Scientist: The target is a bacterial thioredoxin domain-containing protein, or possibly one domain of it.

Target sequence: MKAPLFELPYLDRDELFKLEDVIGEKVVILTFWVSWCPDCSRDMPKKEQFYKTMRHDNIEMLTINVPGRERDEGEAEKFQDQFLTQPTLKDRGTEVYDLFECESVPTTVVIDLEGNIVGKFGDQDDFVEVIKIVGDYFPAR

Starting binder, a 79-residue minibinder: NKKPELSDFSEETQRRLRRLMAKFKKKYGSAKGVLQALNDADAPRDIGKSVADIMKDMGASPLAQNRAVFAVVRELERQ

Backbone model:
């Protein structure tokens, strides 16, 4: 299934990220989250270590904060400061969250070089399964 | 298209990566134990950095460095 294209600002600056700019260049890993979710805070440390360890020439790994599901102003920024070195995008309410048909947080989406969703994972899925899918669709040359 | 495999790399690189895997199998108990450890924060750092260090010593491109991580994961799955 083709991933819906989107454009979102970064949480901490006015710059826009456009998914179309990286399709064909990188495997994309998106993590949708909110600041109050215990599963999100448990989920992020392993993803952060993966992000810090891998070369980014062929992987675009990003998080997406979902303001339409946040509870208190400023808490997403605190979560970013505490947990994240990954680039973080700010959804418009739940717009992109809904486009990807997310049912919960955290939700992890893997998009291949052809722009297809090749994996969609919830909090019950092991991170090793995300790693396997990224590898299976990773560029050869 | 083609999934990363250890056989994609030189004989010397394969030997060094297999020695690394033996070290991690001892640390985490088994190939399955190593894979399960990837679900925790410490193991992705340890395994990823160790593979990256070997690949940098071998002069590998960024692409090859990442492919080596995935090839190691695939090899552990087979075991």
């Amino acid at each position: 299934m083709k991933a819906p294209l989107f454009e979102l600002p970064y949480l901490d600056r006015d710059e826009l990220f456009k998914l179309e700019d990286v399709i064909g260049e990188k495997v994309v890993i998106l993590t949708f989250w909110v600041s109050w979710c215990p599963d999100c805070s448990r989920d992020m440390p392993k993803k952060e270590q993966f992000y810090k360890t891998m070369r980014h020439d062929n992987i675009e790994m990003l998080t997406i904060n979902v303001p339409g599901r946040e509870r208190d102003e400023g808490e997403a920024e605190k979560f970013q400061d505490q947990f994240l070195t990954q680039p973080t995008l700010k959804d418009r309410g739940t717009e992109v969250y809904d486009l990807f048909e997310c049912e919960s947080v955290p939700t992890t989406v893997v998009i291949d070089l052809e722009g297809n969703i090749v994996g969609k994972f919830g909090d019950q899925d092991d991170f090793v399964e995300v790693i396997k899918i990224v590898g299976d669709y990773f560029p050869a040359r | 298209n083609k999934k990363p495999e250890l056989s994609d790399f030189s004989e010397e690189t394969q030997r060094r990566l297999r020695r690394l895997m033996a070290k991690f199998k001892k640390k985490y108990g088994s190939a399955k134990g190593v894979l399960q450890a990837l679900n925790d924060a410490d193991a992705p750092r340890d395994i990823g950095k160790s593979v990256a260090d070997i690949m940098k010593d071998m002069g590998a491109s960024p692409l090859a460095q990442n492919r080596a991580v995935f090839a190691v994961v695939r090899e552990l799955e087979r075991q």

Where is the site?

Colleague: On the target's helices around F50 and I131 and their adjoining loops. All structures and binding outcomes here are predictions from modeled complexes, not measurements.

Scientist: One mutant combines L38W and F70I. In binder helix 2, L38 touches target V128 and I131; in helix 4, F70 rests against target F50, M54, I131, V134, G135 and F138. Harmful or helpful?

Colleague: Harmful, by prediction, so the starting design remains the baseline. W38 shifts toward target Q49 and F50, while I70 keeps only M54, G135 and F138. Tryptophan's bulk or isoleucine's shorter reach could be responsible.

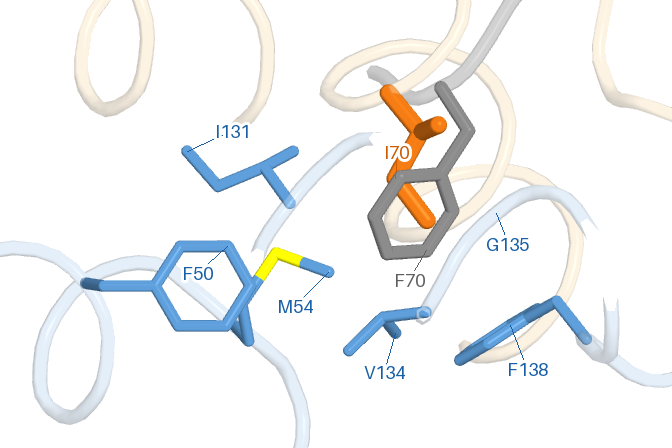
F70I beside target F50, M54 and F138, with the old side chain gray, the new one orange and target residues blue. Each close-up shows one of several predicted models, with close polar atoms joined by dashes; some don't hold up in repeat predictions, and the text doesn't count them.

Scientist: What about N39W, G48L and F70V? Besides F70's contacts, N39 hydrogen-bonds to the target backbone at F127 and V128, and G48, in helix 3, grazes target T53. Would dropping this mutant mean missing a better binder?

Colleague: No, predicted binding declines. L48 reaches target F50 and T53, but W39 trades the backbone bonds for one to D126, and V70 retains only G135 and F138. Those losses may outweigh the gains.

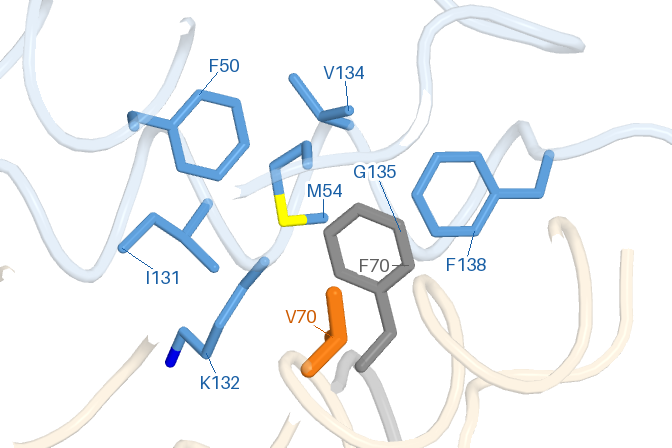
F70V with target F50, M54, G135 and F138.

Scientist: In helix 4, N66 and R67 touch target F138 and hydrogen-bond to the target backbone at R55 and P139, respectively. Do N66Y and R67L leave binding intact?

Colleague: No, predicted binding is severely impaired, and no reliable pose emerges. Leucine's side chain cannot hydrogen-bond and tyrosine may not fit, but that is conjecture.

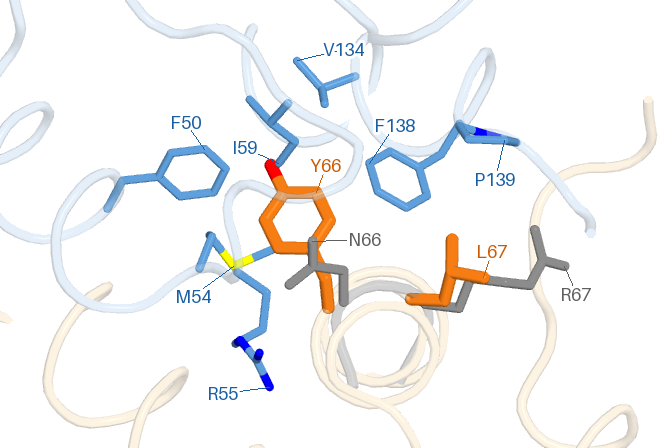
N66Y and R67L laid onto the baseline pose, near target R55, F138 and P139.

Scientist: Take P44Y, P62R and L63A. P44, in helix 3, skims the target around Q49. In helix 4, P62 meets target R55 and D57, and L63 meets F138, P139 and R141. Affinity-enhancing or reducing?

Colleague: Expected to be strongly reducing. Y44 gains contact with target Q49, F50 and I131, but R62 and A63 hardly reach the target. Loosening that end of helix 4 is a plausible cause.

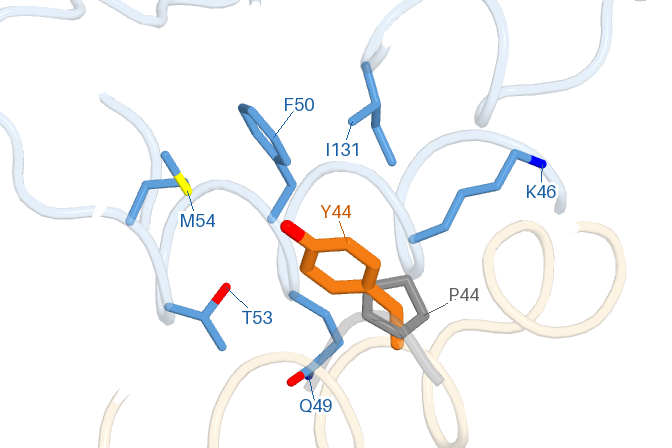
P44Y beside target Q49, F50 and I131.

Scientist: K3, in the binder's opening loop, touches target D136; A41, in helix 3, touches target P45. What are K3R and A41N likely to do to binding?

Colleague: Likely diminish it. Both keep their partners, so the contacts don't explain the decline.

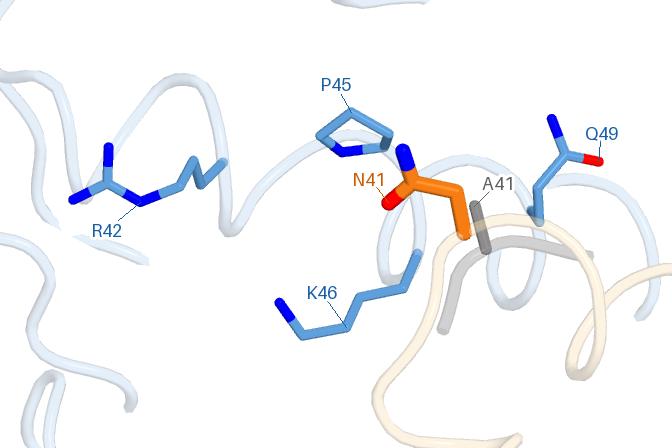
A41N near target P45, K46 and Q49.

Scientist: Now F70I, at the hydrophobic patch, comes with E77D. In helix 4, E77 forms a salt bridge with target K132. Would you expect this to help engagement?

Colleague: No, predicted engagement is about the same, and the baseline stays. D77 keeps the bridge, while I70 again holds only target M54, G135 and F138. Isoleucine can evidently be tolerated, casting suspicion on L38W in the earlier pairing.

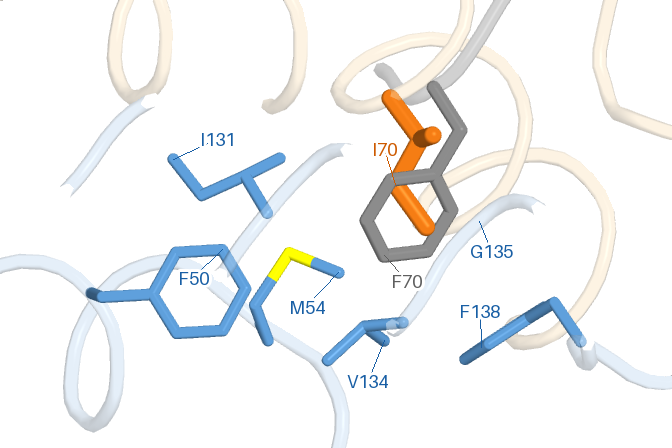
F70I among target M54, I131, G135 and F138.

Scientist: Consider K2R, K32E and L63G. K2 brushes target F138 and A140, K32 in helix 2 has no steady partner, and L63 lies against target F138, P139 and R141. Harmful or helpful?

Colleague: Predicted to be harmful. R2 stays marginal and E32 unengaged. G63 gives up leucine's packing, and binder R67 loses its bond to target P139, suggesting that leucine supports this corner.

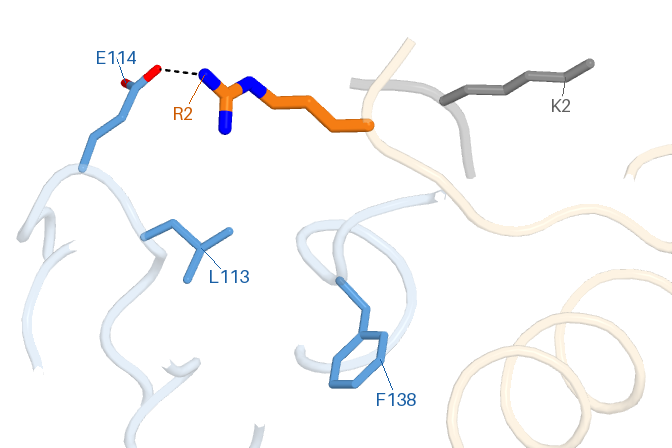
K2R near target L113, E114 and F138.

Scientist: How about R67E, V69P and E77K, all in helix 4? R67 bonds to target P139, V69 touches M54, and E77 pairs with K132. Would I lose a better binder by skipping them?

Colleague: No, predicted binding falls sharply, with no trustworthy pose. Proline could disrupt the helix, and K77 could repel target K132, but the effects can't be separated.

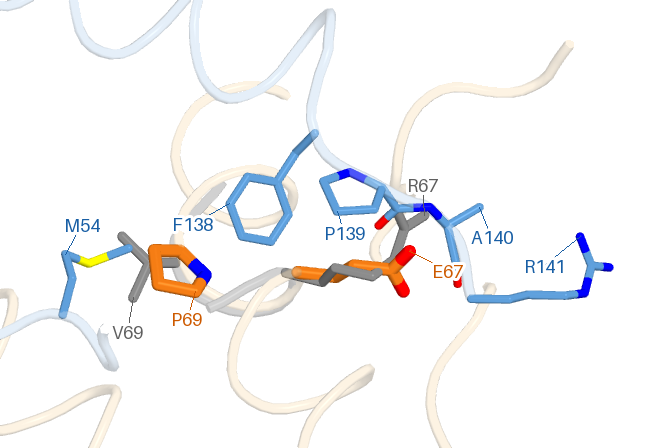
R67E and V69P laid onto the baseline pose, near target M54, F138 and P139.

Scientist: A41 touches target P45, while P62 and L63 meet the target loops around R55 and F138. Does binding survive A41L, P62E and L63G?

Colleague: It is predicted to suffer badly. L41 keeps target P45. E62 forms a salt bridge with R55 but sits near negatively charged D57, and G63 again sheds its packing. Repulsion and a floppier helix may outweigh the bridge.

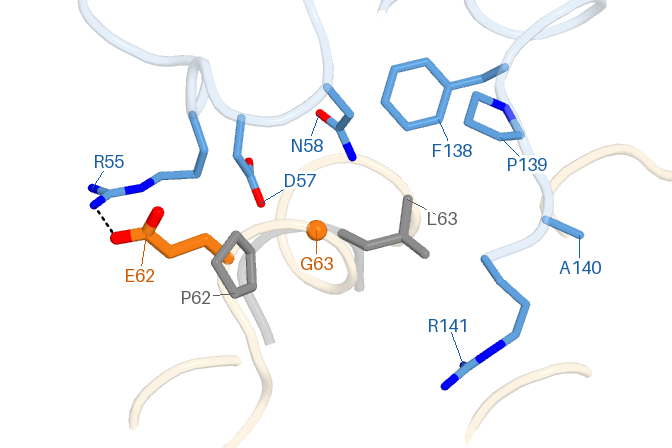
L63G and P62E near target R55, D57 and F138.

Scientist: Try L35H, A41E and P62G. L35, in helix 2, touches target V128; A41 meets P45, and P62 meets R55 and D57. Enhancing or reducing?

Colleague: Expected to reduce affinity greatly. H35 keeps target V128 and E41 adds Q49, but G62 scarcely touches its partners. Losing proline's packing and rigidity may matter, as may putting polar groups against nonpolar ones.

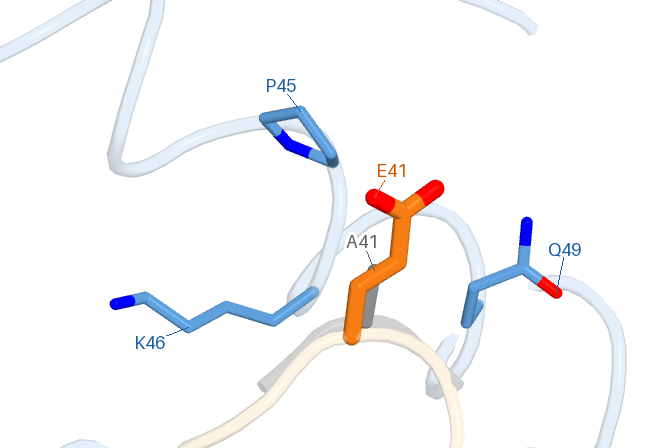
A41E beside target P45, K46 and Q49.

Scientist: P44 and G48 only skim the target's helix around F50, whereas N66 bonds to the backbone of target R55. What might P44N, G48T and N66M do?

Colleague: Likely diminish binding a great deal. N44 remains marginal and T48 meets target T53. M66 shifts toward H56 and I59 without the backbone bond, and binder P62 loses its contacts. Asparagine's amide may anchor this region.

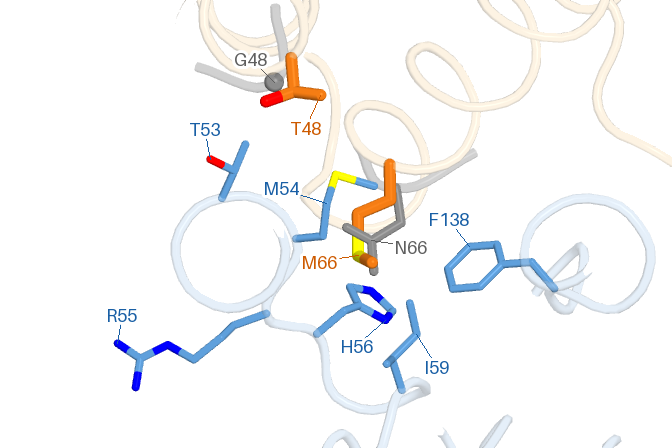
N66M and G48T near target T53, M54, R55 and F138.

Scientist: With A41 at target P45, P62 at R55 and D57, and F70 in the hydrophobic patch, should A41Y, P62N and F70W help engagement?

Colleague: No, they are predicted to hinder it severely, leaving no dependable pose. The larger rings may crowd the interface, though that is uncertain.

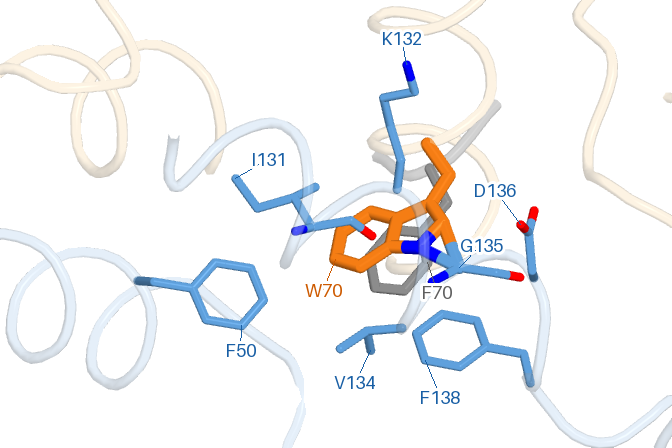
F70W near target F50, I131 and F138.

Scientist: Then K2P and G48L, where the old residues brush target F138 and A140, and T53, respectively. Harmful or helpful?

Colleague: Helpful in the prediction, and this becomes the baseline. P2 settles against target A140, and L48 against F50 and T53. Leucine plausibly fills a gap and steadies its helix. Its earlier appearance was probably undermined by N39W or F70V, though K2P may contribute here.

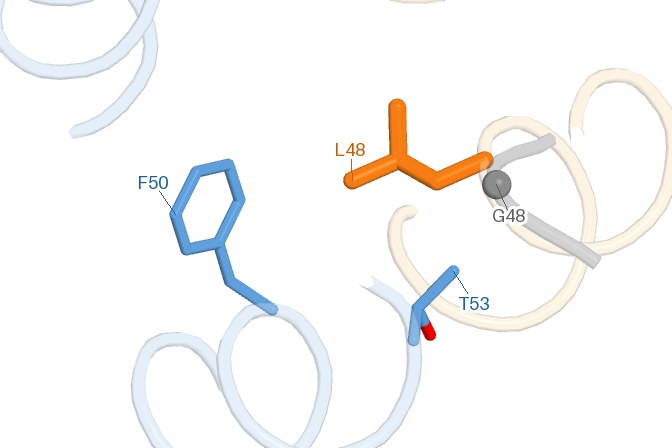
G48L beside target F50 and T53.

Scientist: On that baseline come P44V, Q65E and V69S. P44 grazes target K46 and Q49; in helix 4, Q65 hydrogen-bonds to target R55 and V69 touches M54. Would leaving these out forfeit a better binder?

Colleague: Yes, predicted binding improves, so they all join the baseline. V44 nestles against target Q49, F50 and F127, E65 forms a salt bridge with R55, and S69 keeps M54. Added hydrophobic packing and charge pairing could both contribute.

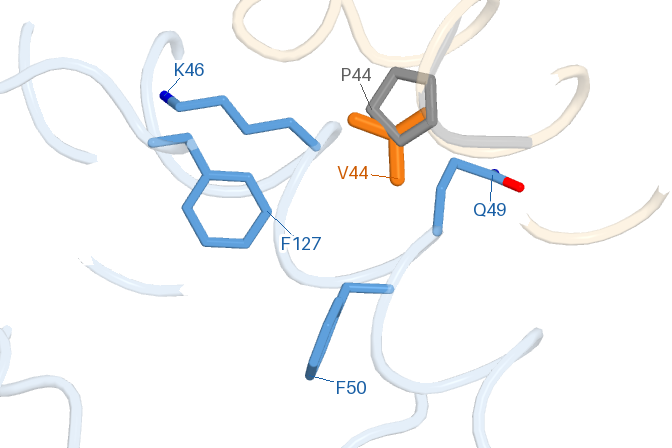
P44V with target K46, Q49, F50 and F127.

Scientist: L38 touches target V128 and I131, and the binder's loop residue D40 barely reaches target K46. Do L38A and D40E leave binding intact?

Colleague: Yes, essentially untouched in the prediction; the baseline stands. A38 loses both contacts and E40 stays peripheral, so leucine's packing there seems dispensable.

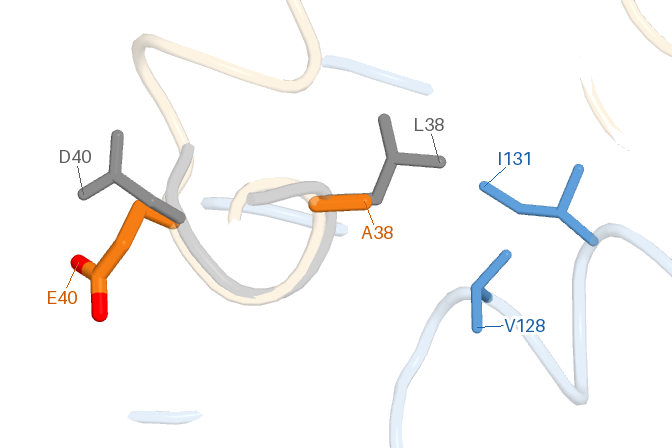
L38A and D40E, shown with target V128 and I131.

Scientist: K49, in binder helix 3, grazes target T53, and F70 still spans the hydrophobic patch. Are K49F and F70Y enhancing or reducing?

Colleague: Expected to be strongly reducing. F49 meets target K52 and T53. Y70 hydrogen-bonds to D136 but abandons F50, M54, I131, V134 and F138. Its hydroxyl may be a poor fit for that nonpolar surface.

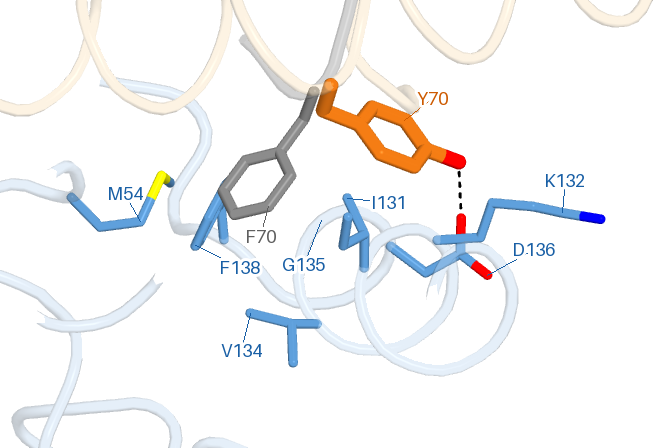
F70Y near target M54, K132, D136 and F138.

Scientist: Which design comes out best?

Colleague: The one carrying K2P, P44V, G48L, Q65E and V69S, predicted to bind far better than the start, with a confidently modeled interface.

Its sequence: NPKPELSDFSEETQRRLRRLMAKFKKKYGSAKGVLQALNDADAVRDILKSVADIMKDMGASPLAENRASFAVVRELERQ

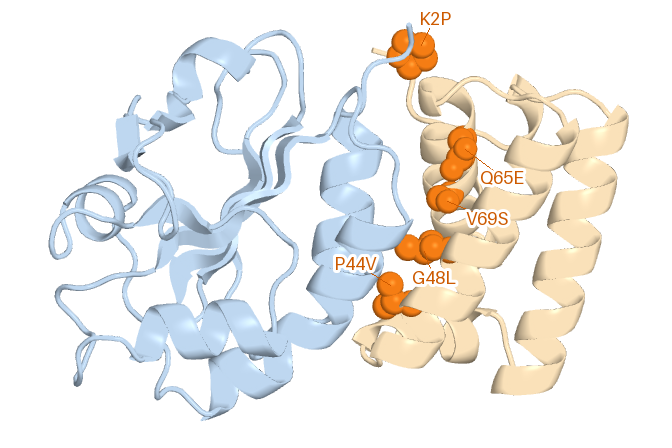
The final complex, with the target pale blue, the binder pale orange and side chains that differ from the start as orange spheres.

Scientist: So what does this target want?

Colleague: The predictions favor hydrophobic coverage around target F50, M54, I131 and F138: phenylalanine at binder position 70, with isoleucine sometimes tolerated, plus valine at 44 and leucine at 48. They favor keeping P62 and L63 against the target's loops, and N39, N66 and R67 for hydrogen bonds to its backbone. Charges should be complementary, with binder E65 facing target R55, R74 facing D136, and an acid at 77 facing K132.

Avoid tyrosine or tryptophan at 70, shrinking L63, replacing P62 or N66, enlarging A41, and proline within helix 4. These changes came in combinations, so each warning is an inference.